# Nanobody design against an archaeal DUF424 protein

The site on this DUF424 domain-containing protein, from unclassified Candidatus Altiarchaeales, is made mostly of β-strands and mixes greasy side chains with charged and polar ones. A binder has to cover the hydrophobic surface without depriving nearby polar groups of hydrogen-bond partners. Here the binder is a 126-residue nanobody, altered one swap at a time.

All structures and outcomes below are computed predictions, and none has been checked by experiment. Numbering is sequential along each chain, not by an antibody scheme.

Target sequence: MVYTKIHRSGGEVLLAVCDKEIVGEKLGDKDLVLEVKESFYKGDLIGIDEAIGLMENATIVNMVGNRIVAAAVDAGIITEKNTMEISGVKHAQIAFMI

Starting nanobody: QVQLQESGGGLVQAGGSLTLSCAVSGLSEFWNLRGWFRQAPGKEREFVAAINLDDGSTYYTDSVKGRFTISRDNAKNTVFLQMNSLKPEDTAVYYCAAGIGYGVWYPGLPAQYHYWGQGTQVTVSS

A model of the two together, with the target as the first chain:
């Protein structure tokens, strides 16, 4: 299960996705404080397959969590080269042309 | 269409100053992160500075702290890099970049930036 939240501005649709278990956690070190903010990520709680399907309708996807990132790689939406890792947690961000 | 256009590069003597500009068009408000990177010949692209346009927070690599200042003019969708006390080691092509600074993001990693300018040359003579 993952949290999903849709943000809209003009013609852009940003889908924020995070694994359920990491919402609200702080990641990173002294150089950068990164938070899996509820206000950005915590929307609908859905299955990973459903979240992958929502990515087809987004112009931007911001995903954090080892489960959702692995599923997105497996689905061919991103590659391992497009992923980053902080504090053992993977992240990816993709923009699509409309 | 998205465009990032750098300007302000050139030749300057050590100890001098330059201001780089980056005009941005075609991006929605989601693209709220602006960064400056540089690349010297034979070296990898290096982070210089970044600004989050929503909260104004700024980030700098250690070697430029106290000498470089990143700033913005939101009305013109333009960011600036004021470079003071320039050194020969600052010689590089400087790139402007745009990314998304919401959620989890890294100001110092090129992979966080989806859009890049073509670069402007800065040469600092001794």
């Amino acid at each position: 299960m993952v949290y999903t939240k849709i943000h809209r501005s003009g013609g852009e649709v940003l889908l924020a996705v995070c694994d359920k278990e990491i919402v609200g956690e702080k990641l990173g070190d002294k150089d950068l404080v990164l938070e899996v903010k509820e206000s950005f990520y915590k929307g609908d709680l859905i299955g990973i397959d459903e979240a992958i399907g929502l990515m087809e309708n987004a112009t931007i996807v911001n995903m954090v969590g080892n489960r959702i990132v692995a599923a997105a790689v497996d689905a061919g939406i991103i590659t391992e080269k497009n992923t980053m890792e902080i504090s053992g947690v993977k992240h990816a961000q993709i923009a699509f042309m409309i | 269409q998205v465009q990032l256009q750098e300007s302000g590069g050139g030749l300057v003597q050590a100890g001098g100053s330059l201001t780089l500009s980056c005009a941005v068009s075609g991006l929605s408000e989601f693209w709220n992160l602006r960064g400056w990177f540089r690349q010297a010949p034979g070296k990898e692209r290096e982070f210089v500075a970044a600004i989050n346009l929503d909260d104004g927070s700024t980030y700098y690599t250690d070697s430029v702290k106290g000498r470089f200042t990143i700033s913005r003019d939101n009305a013109k969708n333009t960011v600036f890099l004021q470079m003071n006390s320039l050194k020969p080691e600052d010689t590089a092509v400087y790139y402007c970049a745009a990314g998304i600074g919401y959620g989890v993001w890294y100001p110092g990693l090129p992979a966080q930036y989806h859009y890049w300018g073509q670069g402007t040359q800065v040469t600092v003579s001794s």

The starting nanobody meets the target through CDR1, around target Ser9 and Glu12, and through CDR3, which reaches target Phe40, Met84 and Gln93, among others.

## 1. Tyr102 to Arg

Swapping Tyr102 to Arg in CDR3 is predicted to be neutral. Both residues pack against target Phe40 and hydrogen-bond through their backbone to target Asn62. Arginine's long hydrocarbon stem may stand in for the ring. Tyrosine stays.

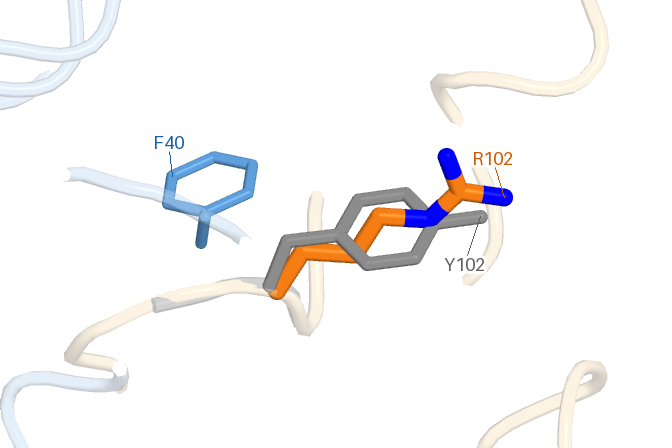
Tyr102 to Arg beside target Phe40, with the old side chain gray, the new one orange and target residues blue. Here and below, any dashes link polar atoms that lie close in one sampled model; the discussion ignores those that don't recur across predictions.

## 2. Leu109 to Ile

With Leu109 to Ile, also in CDR3, predicted affinity is about the same. Either isomer rests on target Met84, whose flexible side chain can probably adapt to both shapes. The starting design remains the best so far.

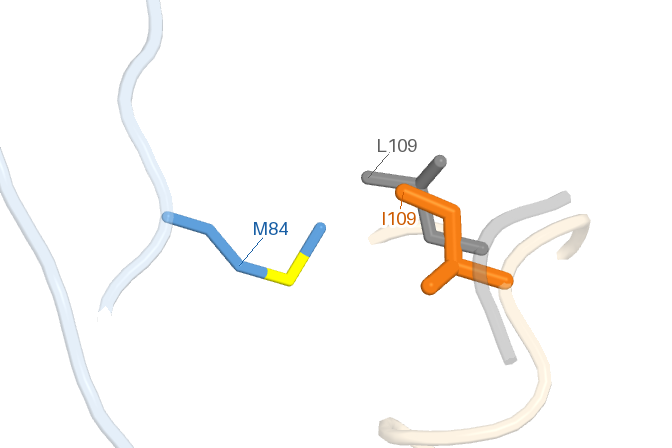
Leu109 to Ile at target Met84.

## 3. Tyr102 to Phe

Tyr102 to Phe increases predicted affinity and is carried forward. The packing on target Phe40 and the backbone bond to target Asn62 persist, while binder Tyr106 loses its hydrogen bond to the backbone of target Ile86. These contacts do not explain the gain, though shedding a hydroxyl may suit the nonpolar surroundings.

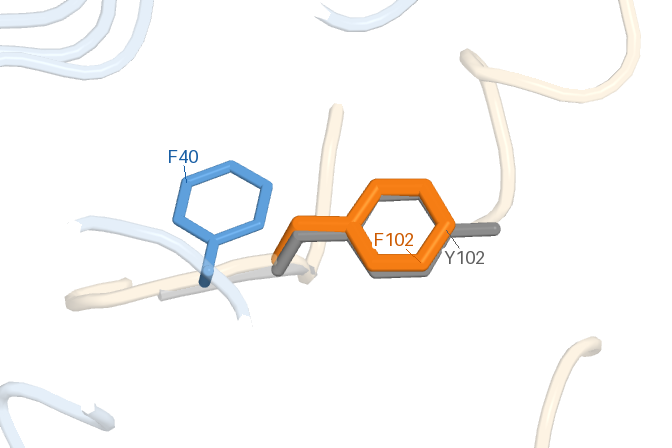
Tyr102 to Phe next to target Phe40.

## 4. Ser28 to Ala

Changing Ser28 to Ala in CDR1 is predicted to be deleterious. The serine packs on and hydrogen-bonds to target Glu12, whereas alanine has no hydroxyl and lies against target Ser9. Binder Phe30 and Trp31 also lose packing on target Arg8 and Ala95, respectively. A new bond from binder Tyr115 to target Glu12 apparently cannot compensate, and serine is kept.

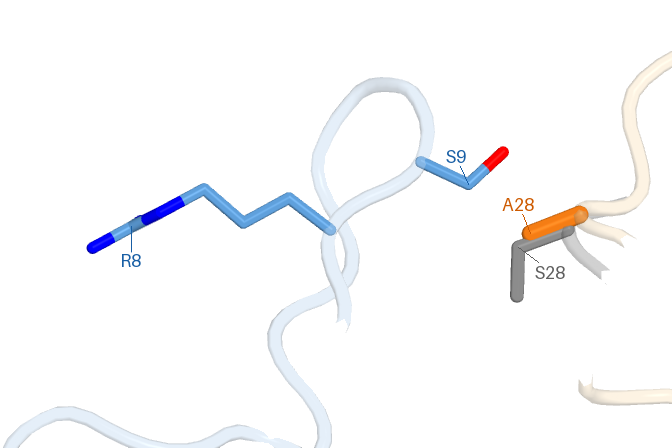
Ser28 to Ala near target Arg8 and Ser9, with the old binder laid onto the new pose.

## 5. Phe102 to Ile

Phe102 to Ile makes no clear difference to predicted affinity. Isoleucine preserves the contact with target Phe40 and the backbone bond to target Asn62, so an aromatic ring seems optional in this pose. The best design so far keeps phenylalanine.

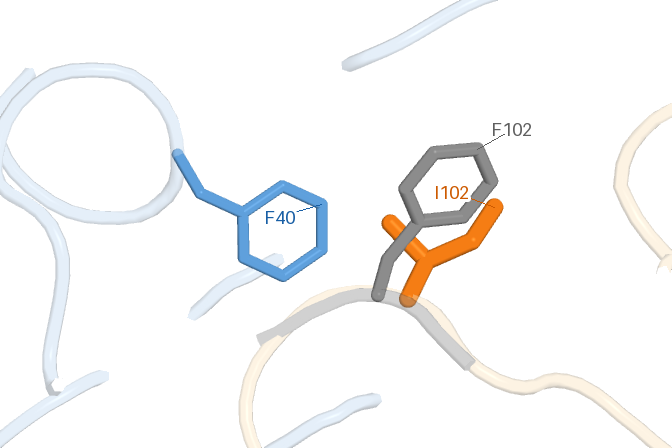
Phe102 to Ile alongside target Phe40.

## 6. Gln112 to Leu

The CDR3 swap Gln112 to Leu gives a predicted gain and becomes the best design so far. Glutamine only grazes target Gln93. Leucine packs against target Met84, a natural partner for a nonpolar side chain, and its backbone hydrogen-bonds to target Gln93.

The pose shifts as well. Binder Gly103 and Trp105 form backbone-to-backbone bonds with target Glu35 and Val33, respectively, and binder Phe102 reaches target Leu14 while giving up target Asn62. Binder Val104 loses its packing on target Leu34 and its backbone bond to target Tyr41. The benefit may come from this new strand pairing as much as from the leucine's own contacts.

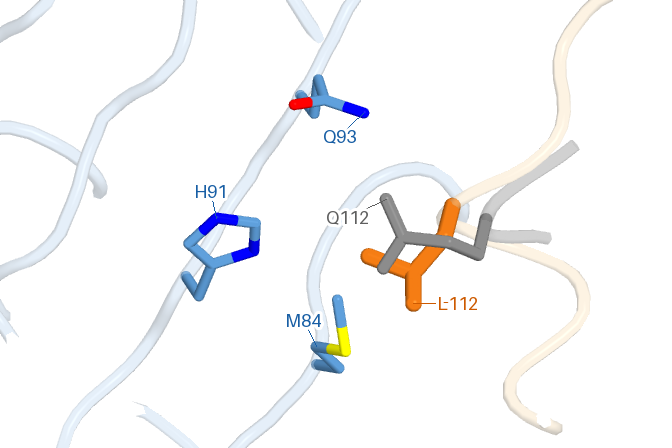
Gln112 to Leu among target Met84, His91 and Gln93.

## 7. Val104 to Leu

Predicted affinity decreases when Val104 is swapped to Leu. In the current pose, this CDR3 valine just brushes target Val33 and Leu34. Leucine does pack on target Leu34, but binder Leu112 loses its backbone bond to target Gln93. The extra bulk may unsettle the loop, and valine is retained.

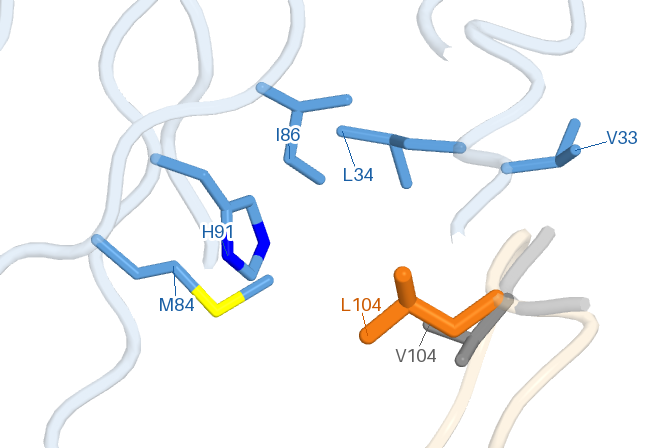
Val104 to Leu with target Val33, Leu34, Met84, Ile86 and His91.

## 8. Gly103 to Arg

Gly103 to Arg brings a large predicted loss and is dropped. The glycine pairs backbone to backbone with target Glu35, but the variant cannot be placed reliably on the target. Its contacts are therefore unknown. Plausibly this part of CDR3 needs glycine's small size or its unusual range of backbone angles.

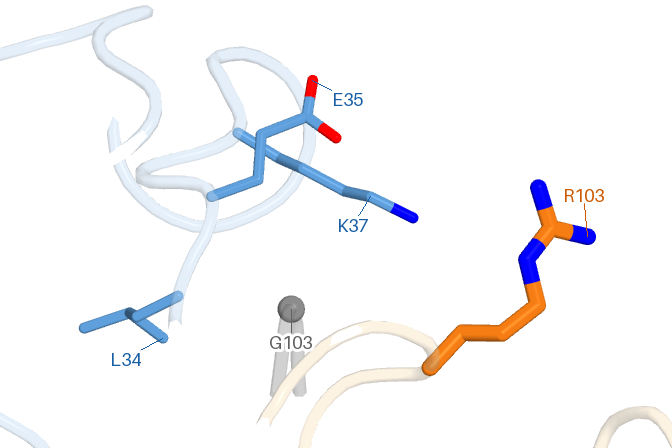
Gly103 to Arg near target Leu34, Glu35 and Lys37, with the variant laid onto the earlier pose.

## 9. Glu29 to Leu

In CDR1, Glu29 to Leu is predicted to be strongly deleterious. The glutamate lies against target Ser9, and with leucine no dependable pose emerges. That modest contact does not account for so large an effect, although a greasy side chain may be ill suited to this polar edge. Glutamate stays.

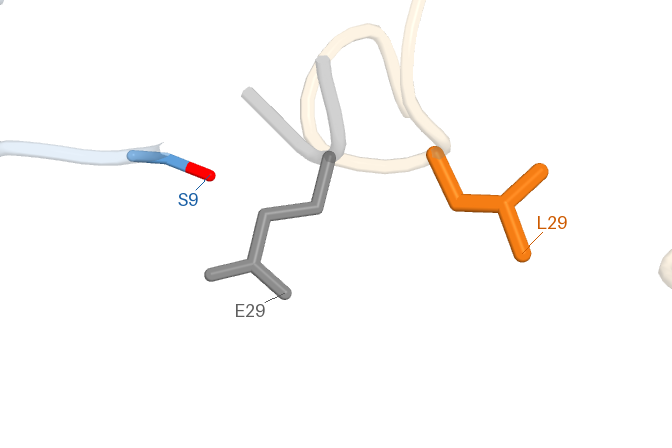
Glu29 to Leu by target Ser9, with the variant laid onto the earlier pose.

## 10. Phe102 to Leu

Phe102 to Leu sharply decreases predicted affinity, so it is set aside. The ring spans target Leu14 and Phe40, while leucine reaches only Phe40. Isoleucine was tolerated here, but before the pose shifted and brought target Leu14 into contact. The new arrangement may depend more on the ring's reach.

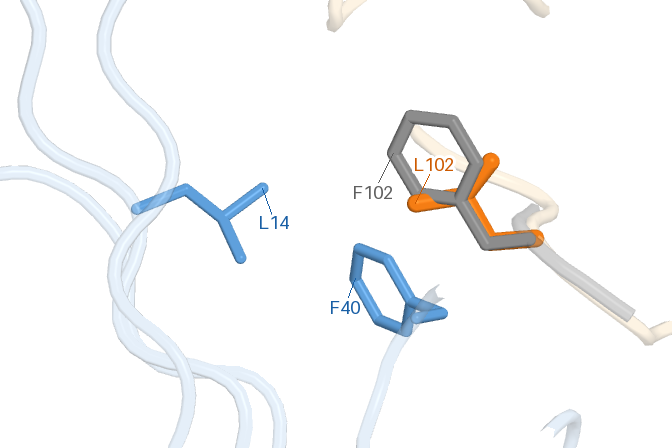
Phe102 to Leu with target Leu14 and Phe40.

## 11. Phe30 to Val

A large predicted loss follows the CDR1 swap Phe30 to Val. Phenylalanine nestles among target His7, Arg8, Ser9, Glu12, Leu14 and Ile60, of which valine retains only His7. The pose shifts, and binder Ser28 and Trp31 both lose their hydrogen bonds to target Glu12. The ring, which is kept, appears to anchor the loop.

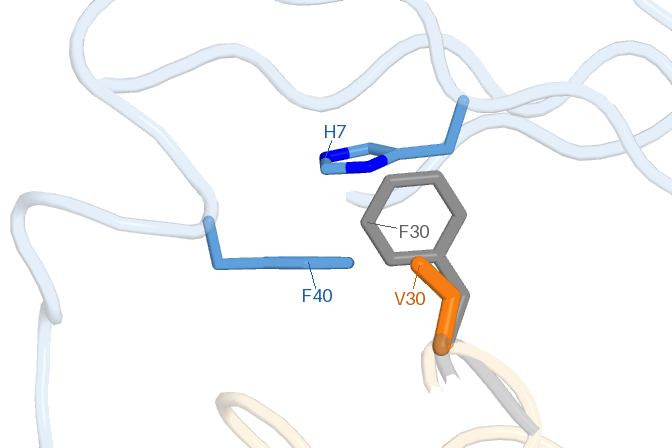
Phe30 to Val near target His7 and Phe40, with the old binder laid onto the new pose.

## 12. Ile100 to His

Ile100 to His, in CDR3, is predicted to be neutral. Both residues pack on target Gln93 and bond to it through their backbone. Histidine trades isoleucine's hydrophobic contact with target Ile60 for packing and a hydrogen bond at target Asn62. Elsewhere, binder Leu112 and His114 each lose a bond to target Gln93. Gains and losses seem to cancel, and isoleucine remains.

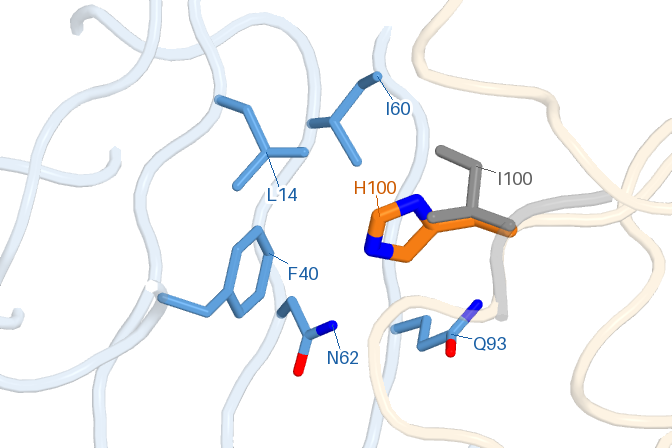
Ile100 to His among target Leu14, Phe40, Ile60, Asn62 and Gln93.

## 13. Phe30 to Tyr

For Phe30 to Tyr, predicted affinity falls steeply. Only a hydroxyl is added, yet the variant has no trustworthy pose. The snug site beside target Leu14 and Ile60 probably offers that group neither room nor a polar partner. The best design so far is unchanged.

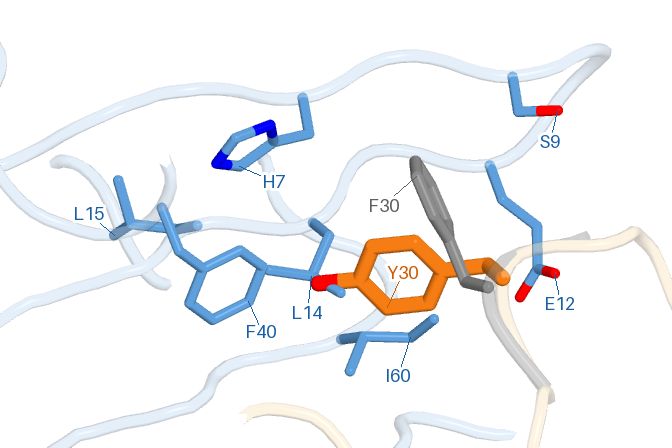
Phe30 to Tyr near target His7, Ser9, Glu12, Leu14 and Ile60, with the variant laid onto the earlier pose.

## 14. Trp31 to Ile

Swapping Trp31 to Ile in CDR1 results in a predicted loss. Tryptophan hydrogen-bonds to target Glu12 and covers target Ile60 and Ala95, combining a donor with a broad nonpolar face. Isoleucine lacks the donor and makes only glancing contact with Ile60. Binder Ser28 also loses its bond to target Glu12. New CDR3 contacts with target Val33 and Glu35 seem too little to offset this, so tryptophan stays.

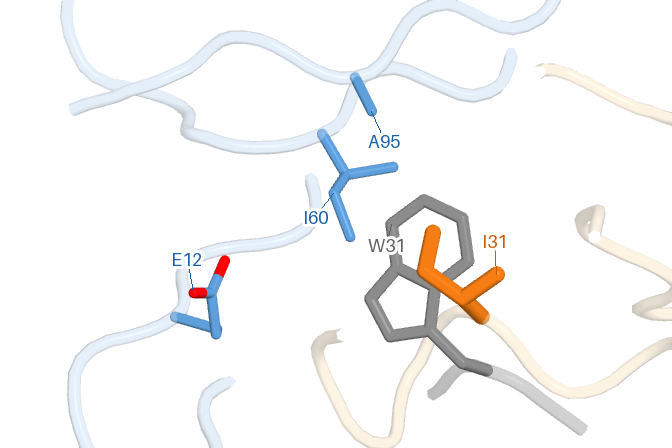
Trp31 to Ile with target Glu12, Ile60 and Ala95.

## 15. Leu112 to Phe

Leu112 to Phe is predicted to be highly deleterious and is not kept. The ring packs on target His91 and Gln93 as well as Met84, but the backbone bond to Gln93 disappears and the pose shifts. Binder Gly103 and Trp105 lose their strand pairing, and older contacts with target Asn62 and Tyr41 return. The bulkier residue seems to undo the arrangement that leucine supports.

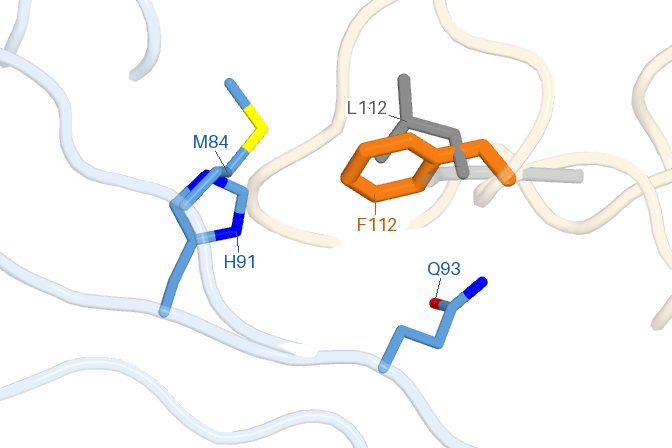
Leu112 to Phe against target Met84, His91 and Gln93.

## 16. Tyr115 to Arg

Tyr115 to Arg greatly increases predicted affinity, making this the best design so far. At this end of CDR3, tyrosine packs on target Met97, whereas arginine hydrogen-bonds to the backbone of target Phe96. Its long side chain and donor-rich tip are well suited to reaching a backbone carbonyl. Binder Trp105 also gains packing on target Leu34, which may contribute, while binder His114 loses its bond to the backbone of target Gln93.

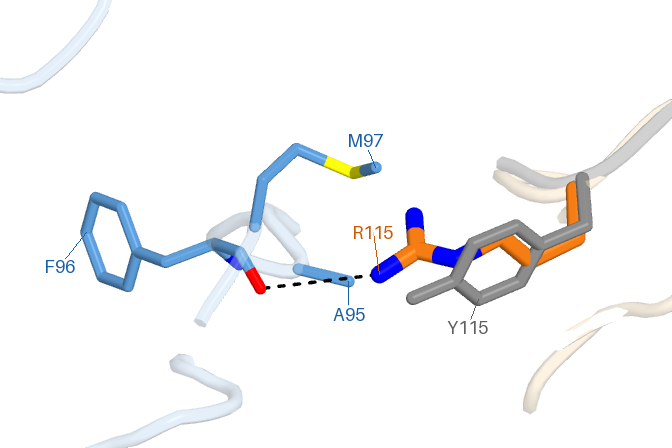
Tyr115 to Arg beside target Ala95, Phe96 and Met97.

## 17. Ser28 to Ala

Repeated on the design carrying Arg115, Ser28 to Ala produces a large predicted loss. Alanine touches target Ser9 and Glu12 but cannot hydrogen-bond to the carboxylate. As before, binder Phe30 loses target Arg8 and binder Trp31 loses target Ala95, suggesting that the hydroxyl helps position CDR1. Serine is retained.

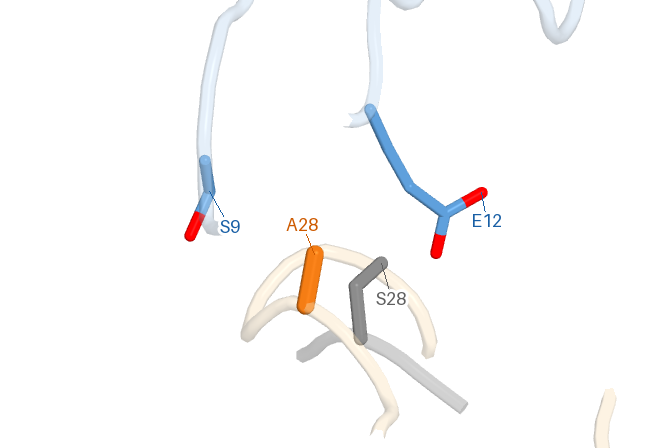
Ser28 to Ala at target Ser9 and Glu12.

## 18. Phe30 to Ile

With Phe30 to Ile, predicted affinity decreases. Isoleucine holds on to target Ser9 and Leu14 but misses the rest of the ring's site, and binder Trp105 loses packing on target Leu32 and Leu34. Together with valine and tyrosine, this suggests that the site selects for phenylalanine's shape. The swap is discarded.

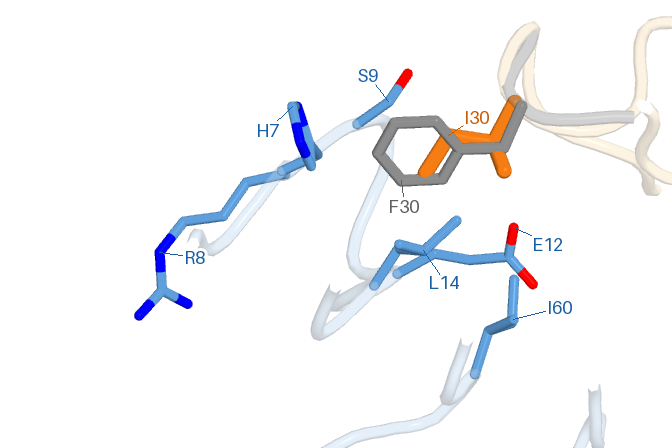
Phe30 to Ile among target His7, Arg8, Ser9, Glu12, Leu14 and Ile60.

## 19. Phe102 to Leu

Phe102 to Leu, now alongside Arg115, is predicted to be deleterious. Leucine again keeps target Phe40 and loses target Leu14. Binder Trp105 comes off target Leu32 and Leu34, although binder Leu109 picks up Leu32. The recurring loss supports the inference that this pose benefits from the ring's span, and phenylalanine stays.

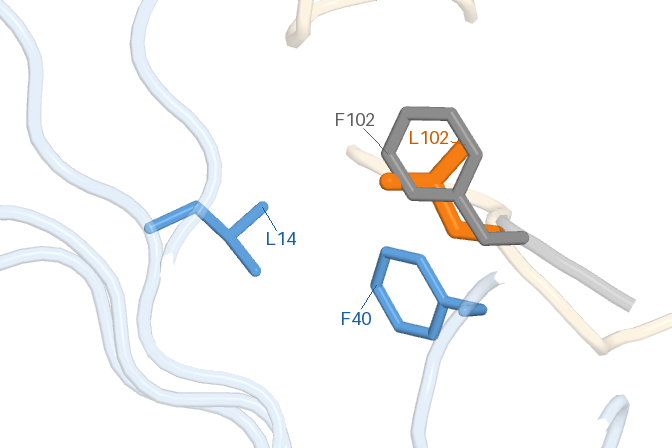
Phe102 to Leu near target Leu14 and Phe40.

## The resulting nanobody

The best design overall is design 16, which carries Tyr102 to Phe, Gln112 to Leu and Tyr115 to Arg. Its predicted affinity is far higher than at the start, and its interface is modelled with confidence.

Final sequence: QVQLQESGGGLVQAGGSLTLSCAVSGLSEFWNLRGWFRQAPGKEREFVAAINLDDGSTYYTDSVKGRFTISRDNAKNTVFLQMNSLKPEDTAVYYCAAGIGFGVWYPGLPALYHRWGQGTQVTVSS

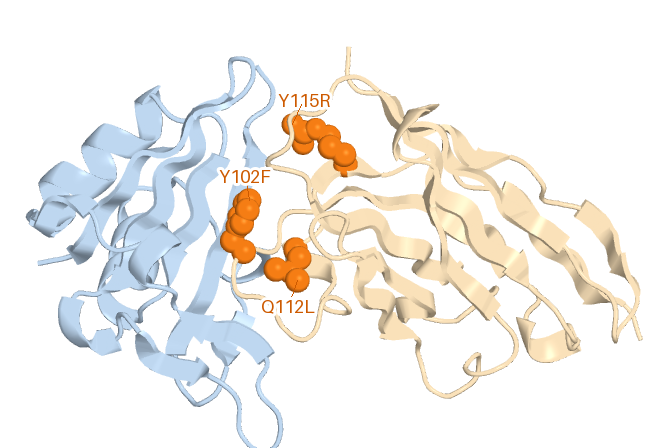
The whole final complex, with the target pale blue, the binder pale orange and the side chains that differ from the start as orange spheres.

## What this target wants from a binder

In CDR1, the predictions favor a phenylalanine at binder position 30, fitted between the target's His7 to Ser9 stretch, Leu14 and Ile60. They also favor flanking hydrogen-bond donors, binder Ser28 and Trp31, for target Glu12.

In CDR3, they favor binder Phe102 across target Leu14 and Phe40, followed by a compact Gly103 and Val104, with the backbones of Gly103 and Trp105 pairing along the target's Val33 to Glu35 strand. Position 112 does best with a medium-sized aliphatic residue on target Met84, and position 115 with an arginine that reaches the backbone of target Phe96. There is some latitude at positions 100 and 109, where histidine and isoleucine, respectively, are predicted to be neutral.

The predictions disfavor removing the donors to target Glu12, shrinking or hydroxylating the ring at binder position 30, placing leucine at 29 or 102, and adding bulk at 103, 104 or 112. Extra packing by one side chain appears to be a poor bargain when it costs backbone hydrogen bonds.